Antibody variants against a cyanobacterial RNase H type-1 domain-containing protein

The target is an RNase H type-1 domain-containing protein from Cyanobacteriota: MIFNDLPGAEVVLPGLSDLQSGESNTIGALLIAIAATRLTEAGLDIQKYHLVSEPELTLYARLQDERQDAYPHYNALLNRLNSFCNALELNYKYKPSNNALEPGDTYYGKKYNA

The starting antibody Fv, numbered sequentially along each chain, is: VH: QVQLQESGPGLVKPSETLSLTCTVSGFSNIFYSWHWVRQAPGKGLEWLGVILVDLYTHYNTPFTSRLTISVDTSKNQFSLKLSSVTAADTAVYYCARAFLTPFDHWGQGTLVTVSS VL: EIVLTQSPDFQSVTPKEKVTITCRASQSVGNYLHWYQQKPDQSPKLLIKHASTLESGIPSRFSGSGSGTDFTLTINSLEAEDAATYYCQQFRNKIATFGQGTKLEIK

Co-folded model of the target and the binder:
Amino acid sequence: MIFNDLPGAEVVLPGLSDLQSGESNTIGALLIAIAATRLTEAGLDIQKYHLVSEPELTLYARLQDERQDAYPHYNALLNRLNSFCNALELNYKYKPSNNALEPGDTYYGKKYNA
Amino acid sequence: QVQLQESGPGLVKPSETLSLTCTVSGFSNIFYSWHWVRQAPGKGLEWLGVILVDLYTHYNTPFTSRLTISVDTSKNQFSLKLSSVTAADTAVYYCARAFLTPFDHWGQGTLVTVSS
Amino acid sequence: EIVLTQSPDFQSVTPKEKVTITCRASQSVGNYLHWYQQKPDQSPKLLIKHASTLESGIPSRFSGSGSGTDFTLTINSLEAEDAATYYCQQFRNKIATFGQGTKLEIK
Repeated sequence: MIFNDLPGAEVVLPGLSDLQSGESNTIGALLIAIAATRLTEAGLDIQKYHLVSEPELTLYARLQDERQDAYPHYNALLNRLNSFCNALELNYKYKPSNNALEPGDTYYGKKYNA
Repeated sequence: QVQLQESGPGLVKPSETLSLTCTVSGFSNIFYSWHWVRQAPGKGLEWLGVILVDLYTHYNTPFTSRLTISVDTSKNQFSLKLSSVTAADTAVYYCARAFLTPFDHWGQGTLVTVSS
Repeated sequence: EIVLTQSPDFQSVTPKEKVTITCRASQSVGNYLHWYQQKPDQSPKLLIKHASTLESGIPSRFSGSGSGTDFTLTINSLEAEDAATYYCQQFRNKIATFGQGTKLEIK
């Protein structure tokens, strides 16, 4: 799985797994909801009906229940999420000519060695 | 479009391990999770388990000690192993893809009979 | 475990009539409730996703409604080809479950 190597994958991939198992209100799932439009444009087709409708407020409120400095932690999570989205956009929209898109796009049914 | 096809032995002896492979063609999206579902003759659908995008697995409670789901991404395959089978494990076994939570594509199913 | 209870278990219906099948969840599943049709000796086919969204290629006579614990599948003008078993399914809290099924027969 090429996504394990992207910056921010440690916060994003658990969110994808959570959504795949019907968990929409975890920290990771809320991060996916925050970036839903951006992830969809990068090729991860996320449908809005899987997602919490106000994910920023919900995430912040959850962090306030769990931590003293929720705001710095919230910003750190968003920075990791942004790093993941940036890397994903570069990885799947543009590649050097000797690289097949399949290695970075295993989720599209394309093979690394096609 | 994506197609799923189950393969494996149709007859398994009691106490042995049932082993099936699902081959996925036309693979198109990393958001999918990969499931096994079975249906005993004349009965309803029973969900067995899932392997997720991060390779974590979840198994239905009765199967947690006997079931293993794994994936081979180089072959676009995922597999089921169910150990210590009995006649109660006789069923049609389906592999399925979920787009987040609904199962939008299913294999044709393969009958596995557990018999001496 | 979230138990899904369908009603009725079986129904014999006349073509062109409206059919309603219900699914009740033992605890809230939000809109994470999906409907499938299974004809004899065939794989299940997704009809309705997330309670009310019609899957591509499914005839508009099928519709779904509900949220939380109470859900309904409706077939507005039943056709002979709709004779099948219908299942609801949820996937919340890492465990998926199916309802027991509703078999529809055509008179």

All structures and binding changes here are computed predictions, not measurements.

Trial 1. Heavy-chain Val53 touches target Met1, Leu16 and Gln20, while light-chain Tyr32, Asn93 and Lys94 lie along target residues 21–23. What do heavy-chain V53I and light-chain Y32H, N93G and K94G do to the complex's predicted strength?

Result: They weaken it, so the start remains the parent sequence. No reliable pose emerges to explain why.

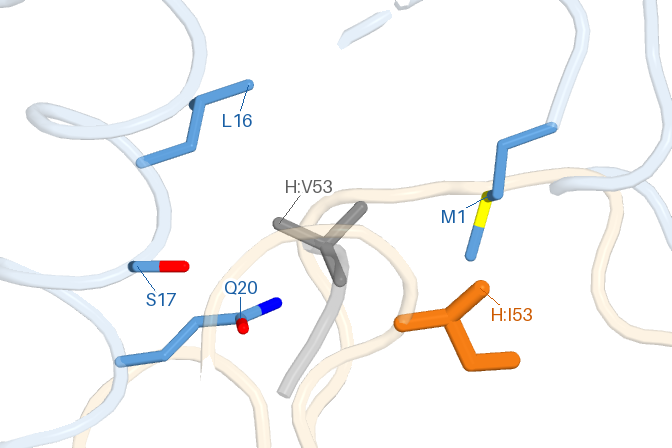
Heavy-chain V53I overlaid on the earlier pose, old side chain gray and new orange, with target Met1, Leu16, Ser17 and Gln20 in blue. In every panel, a dashed line is a polar contact in that particular model; the text counts only contacts that most of the models share.

Trial 2. Heavy-chain Phe31 contacts target Gln20 and residues 44–46; Phe27 and Tyr56 on that chain lack steady partners. Would you expect F27E, F31V and Y56R to help engagement?

Result: Yes, they should help greatly, and this becomes the parent sequence. In a shifted pose, Val31 rests against target Phe3 and Leu44, while Arg56 hydrogen-bonds to the target Pro14 backbone and forms a salt bridge with Asp18. Both hydrophobic fit and charge pairing may contribute.

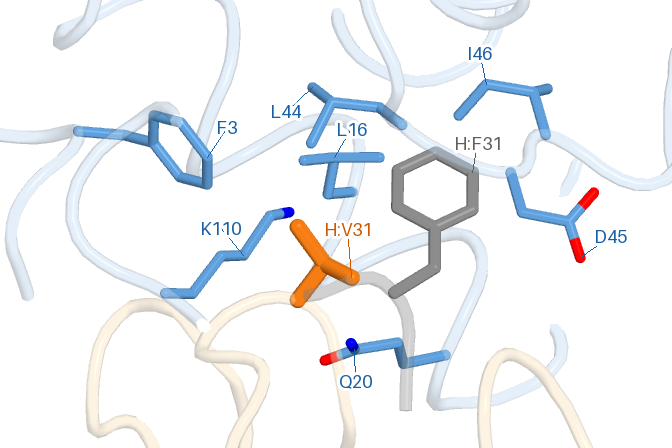
Heavy-chain F31V with target Phe3, Gln20, Leu44 and Asp45.

Trial 3. Heavy-chain Leu100, in CDR-H3, packs against target Leu19, Gln47 and His50. Would L100K be a step backward?

Result: Yes, predicted binding worsens sharply. Lys100 lies against target Lys48 and Tyr49, and the shifted binder loses packing on target Gln20 and Ser21. A charge probably suits leucine's partly hydrophobic site poorly.

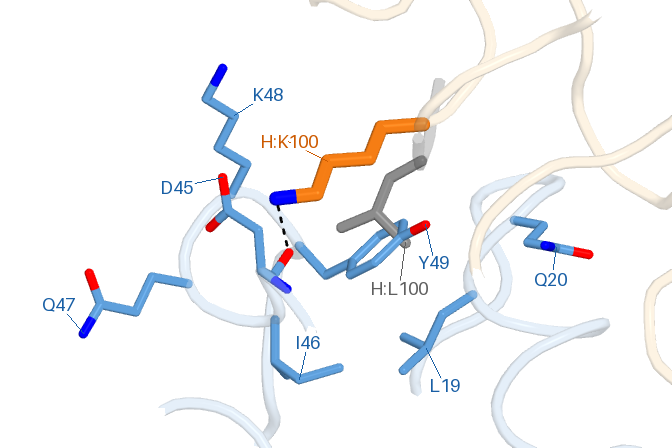
Heavy-chain L100K with target Leu19, Gln47, Lys48 and Tyr49.

Trial 4. Heavy-chain Ser33, in CDR-H1, sits against target Gln20. Is it true that S33R would leave binding unaffected?

Result: No, predicted binding drops. The antibody adopts a different pose, with Arg33 salt-bridged to target Glu56. Arginine may be too large to fit beside Gln20.

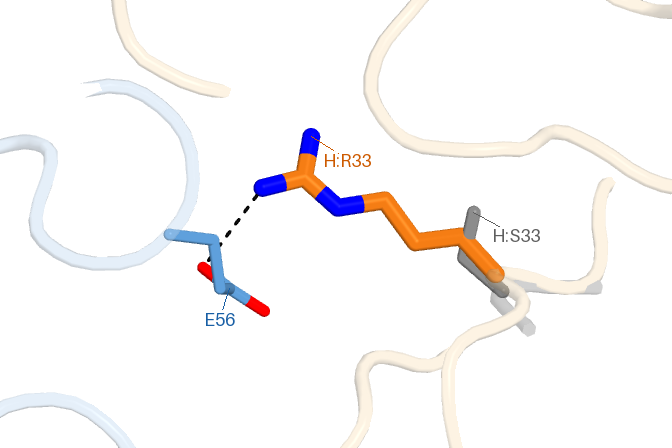
Heavy-chain S33R with target Glu56, the old binder overlaid on the new pose.

Trial 5. Heavy-chain Leu52, in CDR-H2, covers target Ser17, Gln20 and Ser21. With L52I, is binding tightened or loosened?

Result: Loosened, by the look of the prediction. The pose shifts, Ile52 loses target Ser21, and heavy-chain Asp54 loses contacts with target Leu13 and Ser17. Branching nearer the backbone may fit this helix less well.

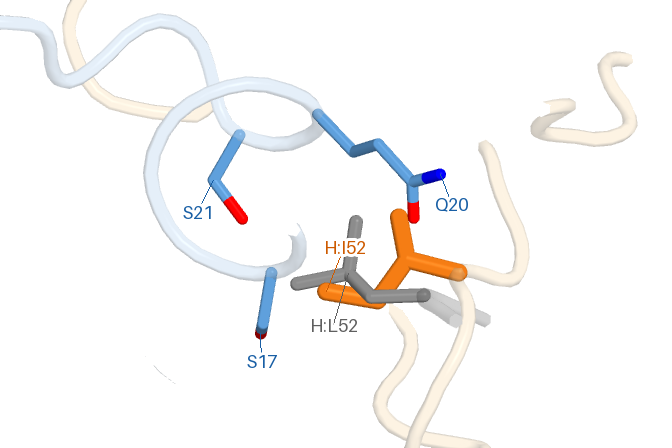
Heavy-chain L52I with target Ser17, Gln20 and Ser21.

Trial 6. In the heavy chain, Val31 touches target Phe3 and Leu44, Leu52 the target's Gln20 helix, Leu55 target Met1, and Phe99 target Asp45 and Gln47. What do V31G, L52F, L55G and F99P do to the complex's predicted strength?

Result: They weaken it. Phe52 keeps leucine's partners, but both glycines give up packing and Pro99 retains only target Gln47. Lost side-chain surface is a plausible cause.

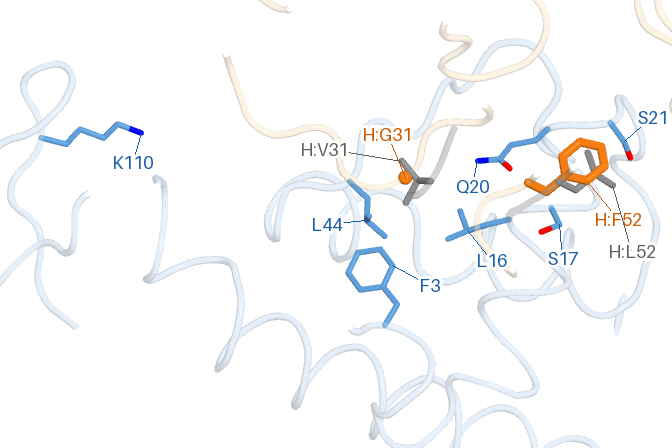
Heavy-chain L52F and V31G with target Phe3, Ser17, Gln20, Ser21 and Leu44.

Trial 7. In the heavy chain, Ser28 grazes target Lys110, Leu55 touches target Met1, Arg56 holds target Pro14 and Asp18, and Phe99 meets target Asp45 and Gln47. Would you expect S28L, L55E, R56K and F99Y to help engagement?

Result: Yes, they should help, giving a new parent sequence. Tyr99 adds hydrogen bonds to the target Asp45 and Gln47 backbones, and the shifted pose pairs light-chain Lys94 with target Glu23. Such gains may outweigh the lost arginine bonds. Leu28 and Glu55 make no steady contact.

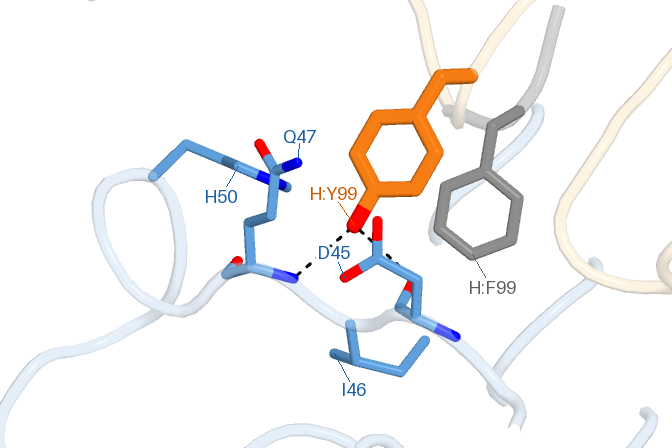
Heavy-chain F99Y with target Asp45, Ile46, Gln47 and His50.

Trial 8. Heavy-chain Val31 contacts target Gln20 and Leu44, and heavy-chain Leu100 target Leu19 and His50. Heavy-chain Glu27 and light-chain Ile95 lack steady partners. Would heavy-chain E27F, V31S and L100Y with light-chain I95R leave binding unaffected?

Result: Yes, predicted binding is essentially unaffected, and the parent sequence stays. Phe27 reaches target Tyr107, Lys110 and Tyr112, while Ser31 and Tyr100 hydrogen-bond to the target Asp45 backbone. Losses, including valine's packing on target Leu44, may cancel these gains.

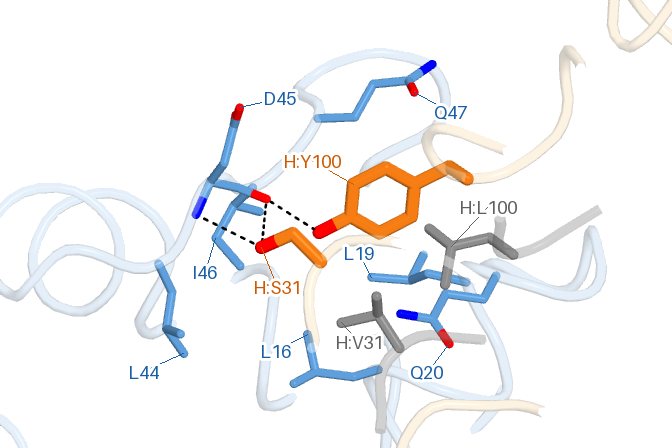
Heavy-chain L100Y and V31S with target Leu19, Gln20, Leu44 and Asp45.

Trial 9. Heavy-chain Glu27, in CDR-H1, has no lasting target contact. With E27F alone, is predicted binding tightened or loosened?

Result: Seemingly neither, so Glu27 stays. Phe27 only brushes target Asn99 and Tyr107, suggesting a peripheral position.

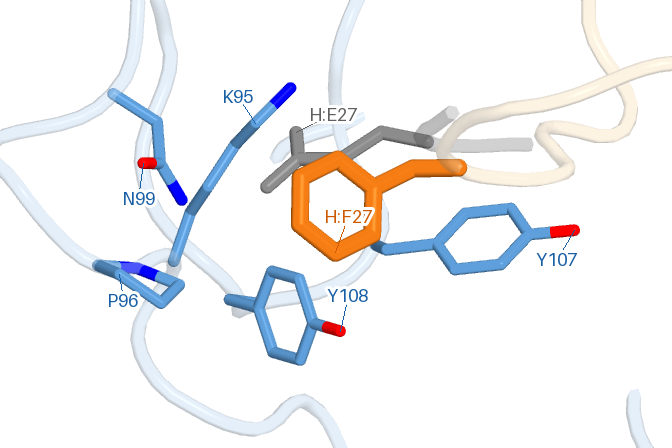
Heavy-chain E27F with target Asn99 and Tyr107, the old binder overlaid on the new pose.

Trial 10. Heavy-chain Leu100 touches target Leu19 and His50. Would L100Y alone be a step backward?

Result: No, a predicted step forward, and it enters the parent sequence. Tyr100 packs against target Leu19, Gln20, Ile46 and Gln47 and hydrogen-bonds to the Asp45 backbone. A ring with a polar tip seems to suit this mixed surface. The accompanying changes in trial 8 probably masked the benefit.

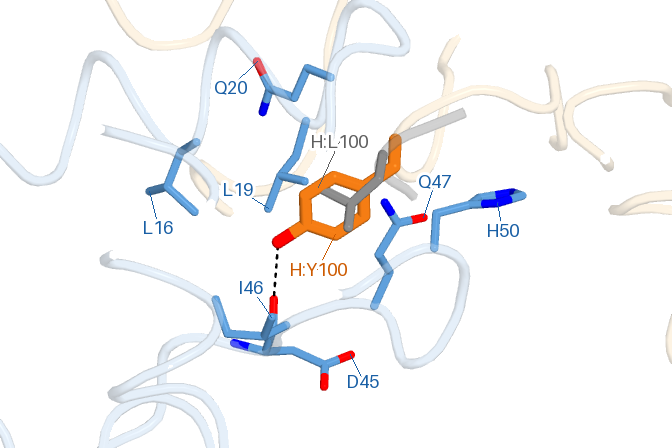
Heavy-chain L100Y with target Leu19, Gln20, Asp45, Ile46 and Gln47.

Trial 11. Light-chain His50, in CDR-L2, leans on target Tyr49 and hydrogen-bonds to the target's own His50. Is it true that H50L would leave binding unaffected?

Result: No, predicted binding drops. Leucine keeps the packing but cannot supply the hydrogen bond, which likely explains the loss.

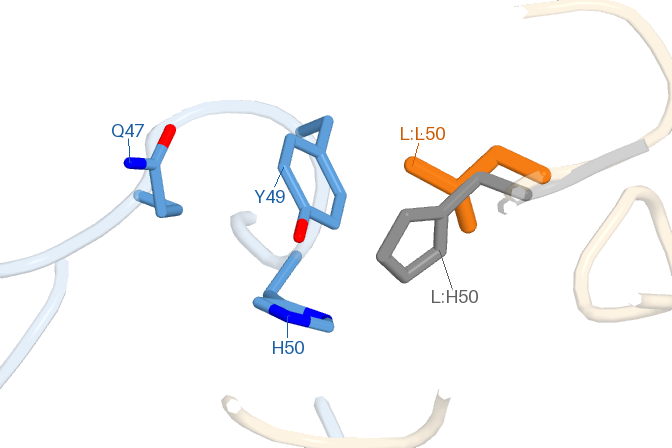
Light-chain H50L with target Gln47, Tyr49 and His50.

Trial 12. Heavy-chain Tyr100 spans target Leu19, Gln20 and residues 45–47. With Y100Q, is binding tightened or loosened?

Result: Loosened, as modelled. Gln100 contacts only target Gln47, hydrogen-bonding to its backbone. A polar group apparently cannot replace the ring's broad packing.

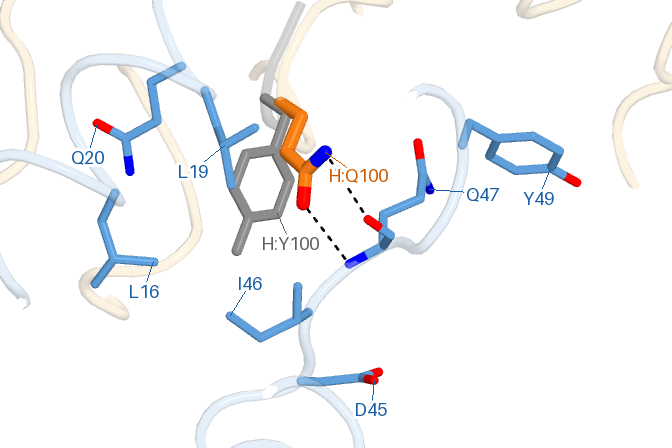
Heavy-chain Y100Q with target Leu19, Gln20, Ile46 and Gln47.

Trial 13. Heavy-chain Ile30 touches target Met1, Phe3, Gln20 and Leu44; heavy-chain Val31, target Gln20 and Asp45; and light-chain Tyr32, target Gly22, Ser24 and His50. What do heavy-chain I30V and V31A with light-chain Y32R do to the complex's predicted strength?

Result: They weaken it greatly. Arg32 keeps tyrosine's partners, but Val30 loses target Met1 and Leu44, and Ala31 loses the bond to target Gln20. Trimming CDR-H1 may be responsible, though no change is isolated.

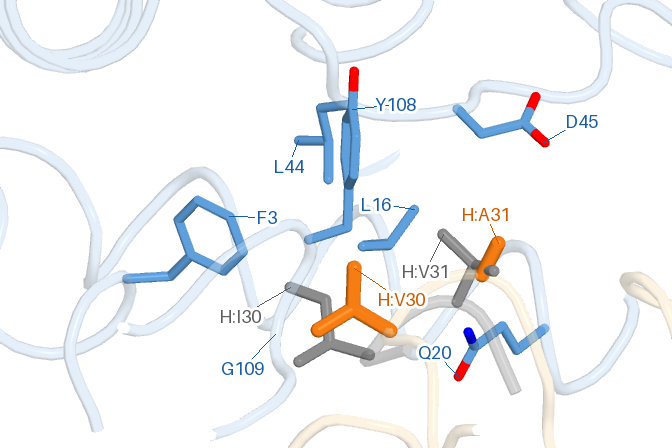
Heavy-chain I30V and V31A with target Phe3, Gln20, Leu44 and Asp45.

Trial 14. In the heavy chain, Glu27 and Leu28 lack steady partners, Lys56 grazes target Ser17, and Tyr99 contacts target Asp45 and Gln47. Would you expect E27F, L28S, K56R and Y99F to help engagement?

Result: Yes, they should help, and all pass into the parent sequence. Phe99 keeps the packing without the hydrogen bond, and Arg56 regains target Pro14 and Asp18. Arginine's ability to bond both is a plausible contributor.

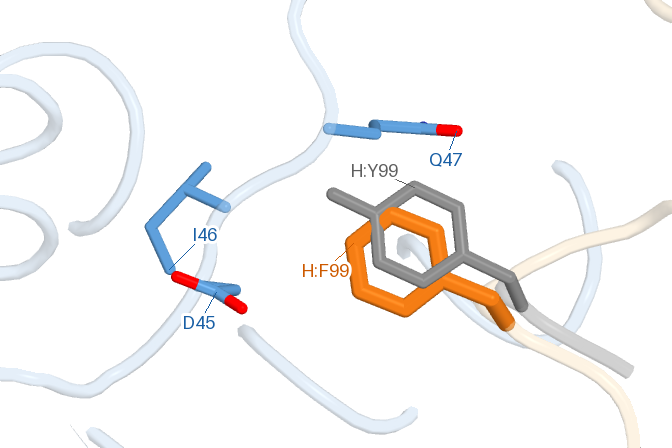
Heavy-chain Y99F with target Asp45, Ile46 and Gln47.

Trial 15. In the heavy chain, Asn29 hydrogen-bonds to target Tyr107, Val31 touches target Phe3 and Leu44, Phe99 covers target Asp45 and Gln47, and Pro102 has no steady partner. Would N29S, V31I, F99E and P102L be a step backward?

Result: Yes, predicted binding worsens markedly. Ser29 loses target Tyr107, Ile31 target Phe3, and Glu99 target Asp45, which may repel it. Replacing proline could also reshape CDR-H3.

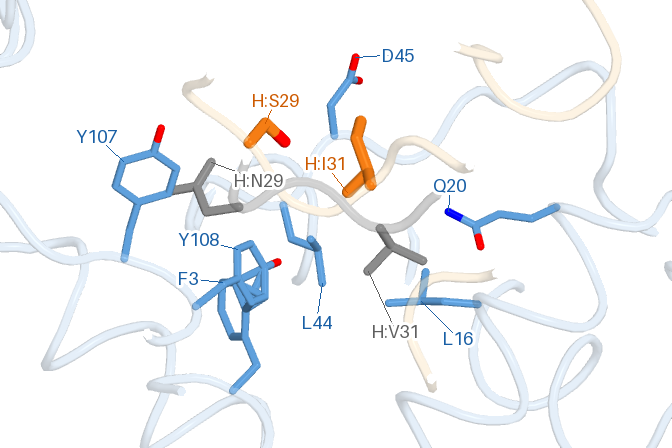
Heavy-chain V31I and N29S with target Phe3, Leu44, Asp45 and Tyr107.

Trial 16. Heavy-chain Asn29 bonds to target Tyr107, and heavy-chain Arg56 to target Pro14 and Asp18. Heavy-chain Phe27 lacks a steady partner, while light-chain Lys94 contacts target Ser21 and Glu23. Would heavy-chain F27V, N29R and R56Y with light-chain K94R leave binding unaffected?

Result: No, predicted binding drops. In a shifted pose, Arg29 reaches target Gly43 and Tyr92, Tyr56 disengages, and Arg94 only skims target Ser21. Losing the Asp18 salt bridge probably contributes.

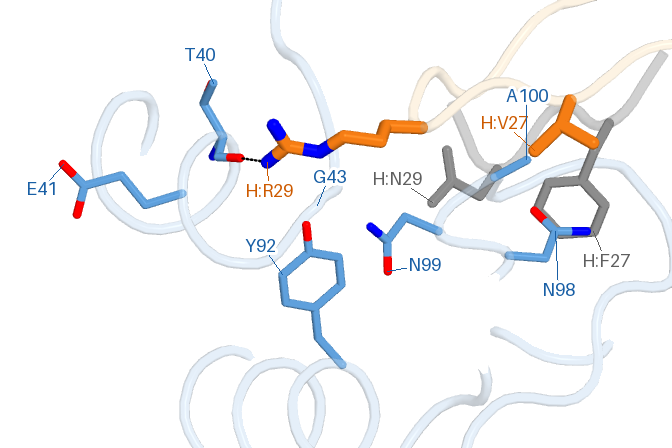
Heavy-chain N29R and F27V with target Gly43, Tyr92 and Asn99, the old binder overlaid on the new pose.

The best design is that of trial 14, predicted to bind far better than the start and differing from it by heavy-chain F31V, L55E, Y56R and L100Y: VH: QVQLQESGPGLVKPSETLSLTCTVSGFSNIVYSWHWVRQAPGKGLEWLGVILVDERTHYNTPFTSRLTISVDTSKNQFSLKLSSVTAADTAVYYCARAFYTPFDHWGQGTLVTVSS VL: EIVLTQSPDFQSVTPKEKVTITCRASQSVGNYLHWYQQKPDQSPKLLIKHASTLESGIPSRFSGSGSGTDFTLTINSLEAEDAATYYCQQFRNKIATFGQGTKLEIK

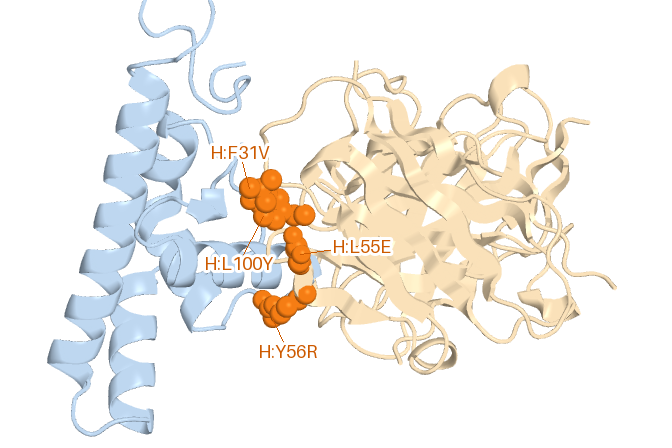
The whole final complex, target pale blue and binder pale orange, with side chains that differ from the start as orange spheres.

The predictions favor a binder that grips both the target helix around Gln20 and the loop from Leu44 to His50. Single changes give the firmest guidance: an aromatic ring with a hydrogen-bonding tip at heavy-chain 100, leucine at heavy-chain 52, a small residue at heavy-chain 33, and hydrogen-bonding histidine at light-chain 50.

Grouped changes more tentatively favor heavy-chain Ile30 and Val31 near target Phe3 and Leu44, heavy-chain Arg56 facing target Asp18, and an aromatic residue at heavy-chain 99. The predictions argue against lysine or glutamine at heavy-chain 100, arginine at heavy-chain 33 and, less certainly, shrinking the hydrophobic CDR-H1 pair or placing an acid beside target Asp45.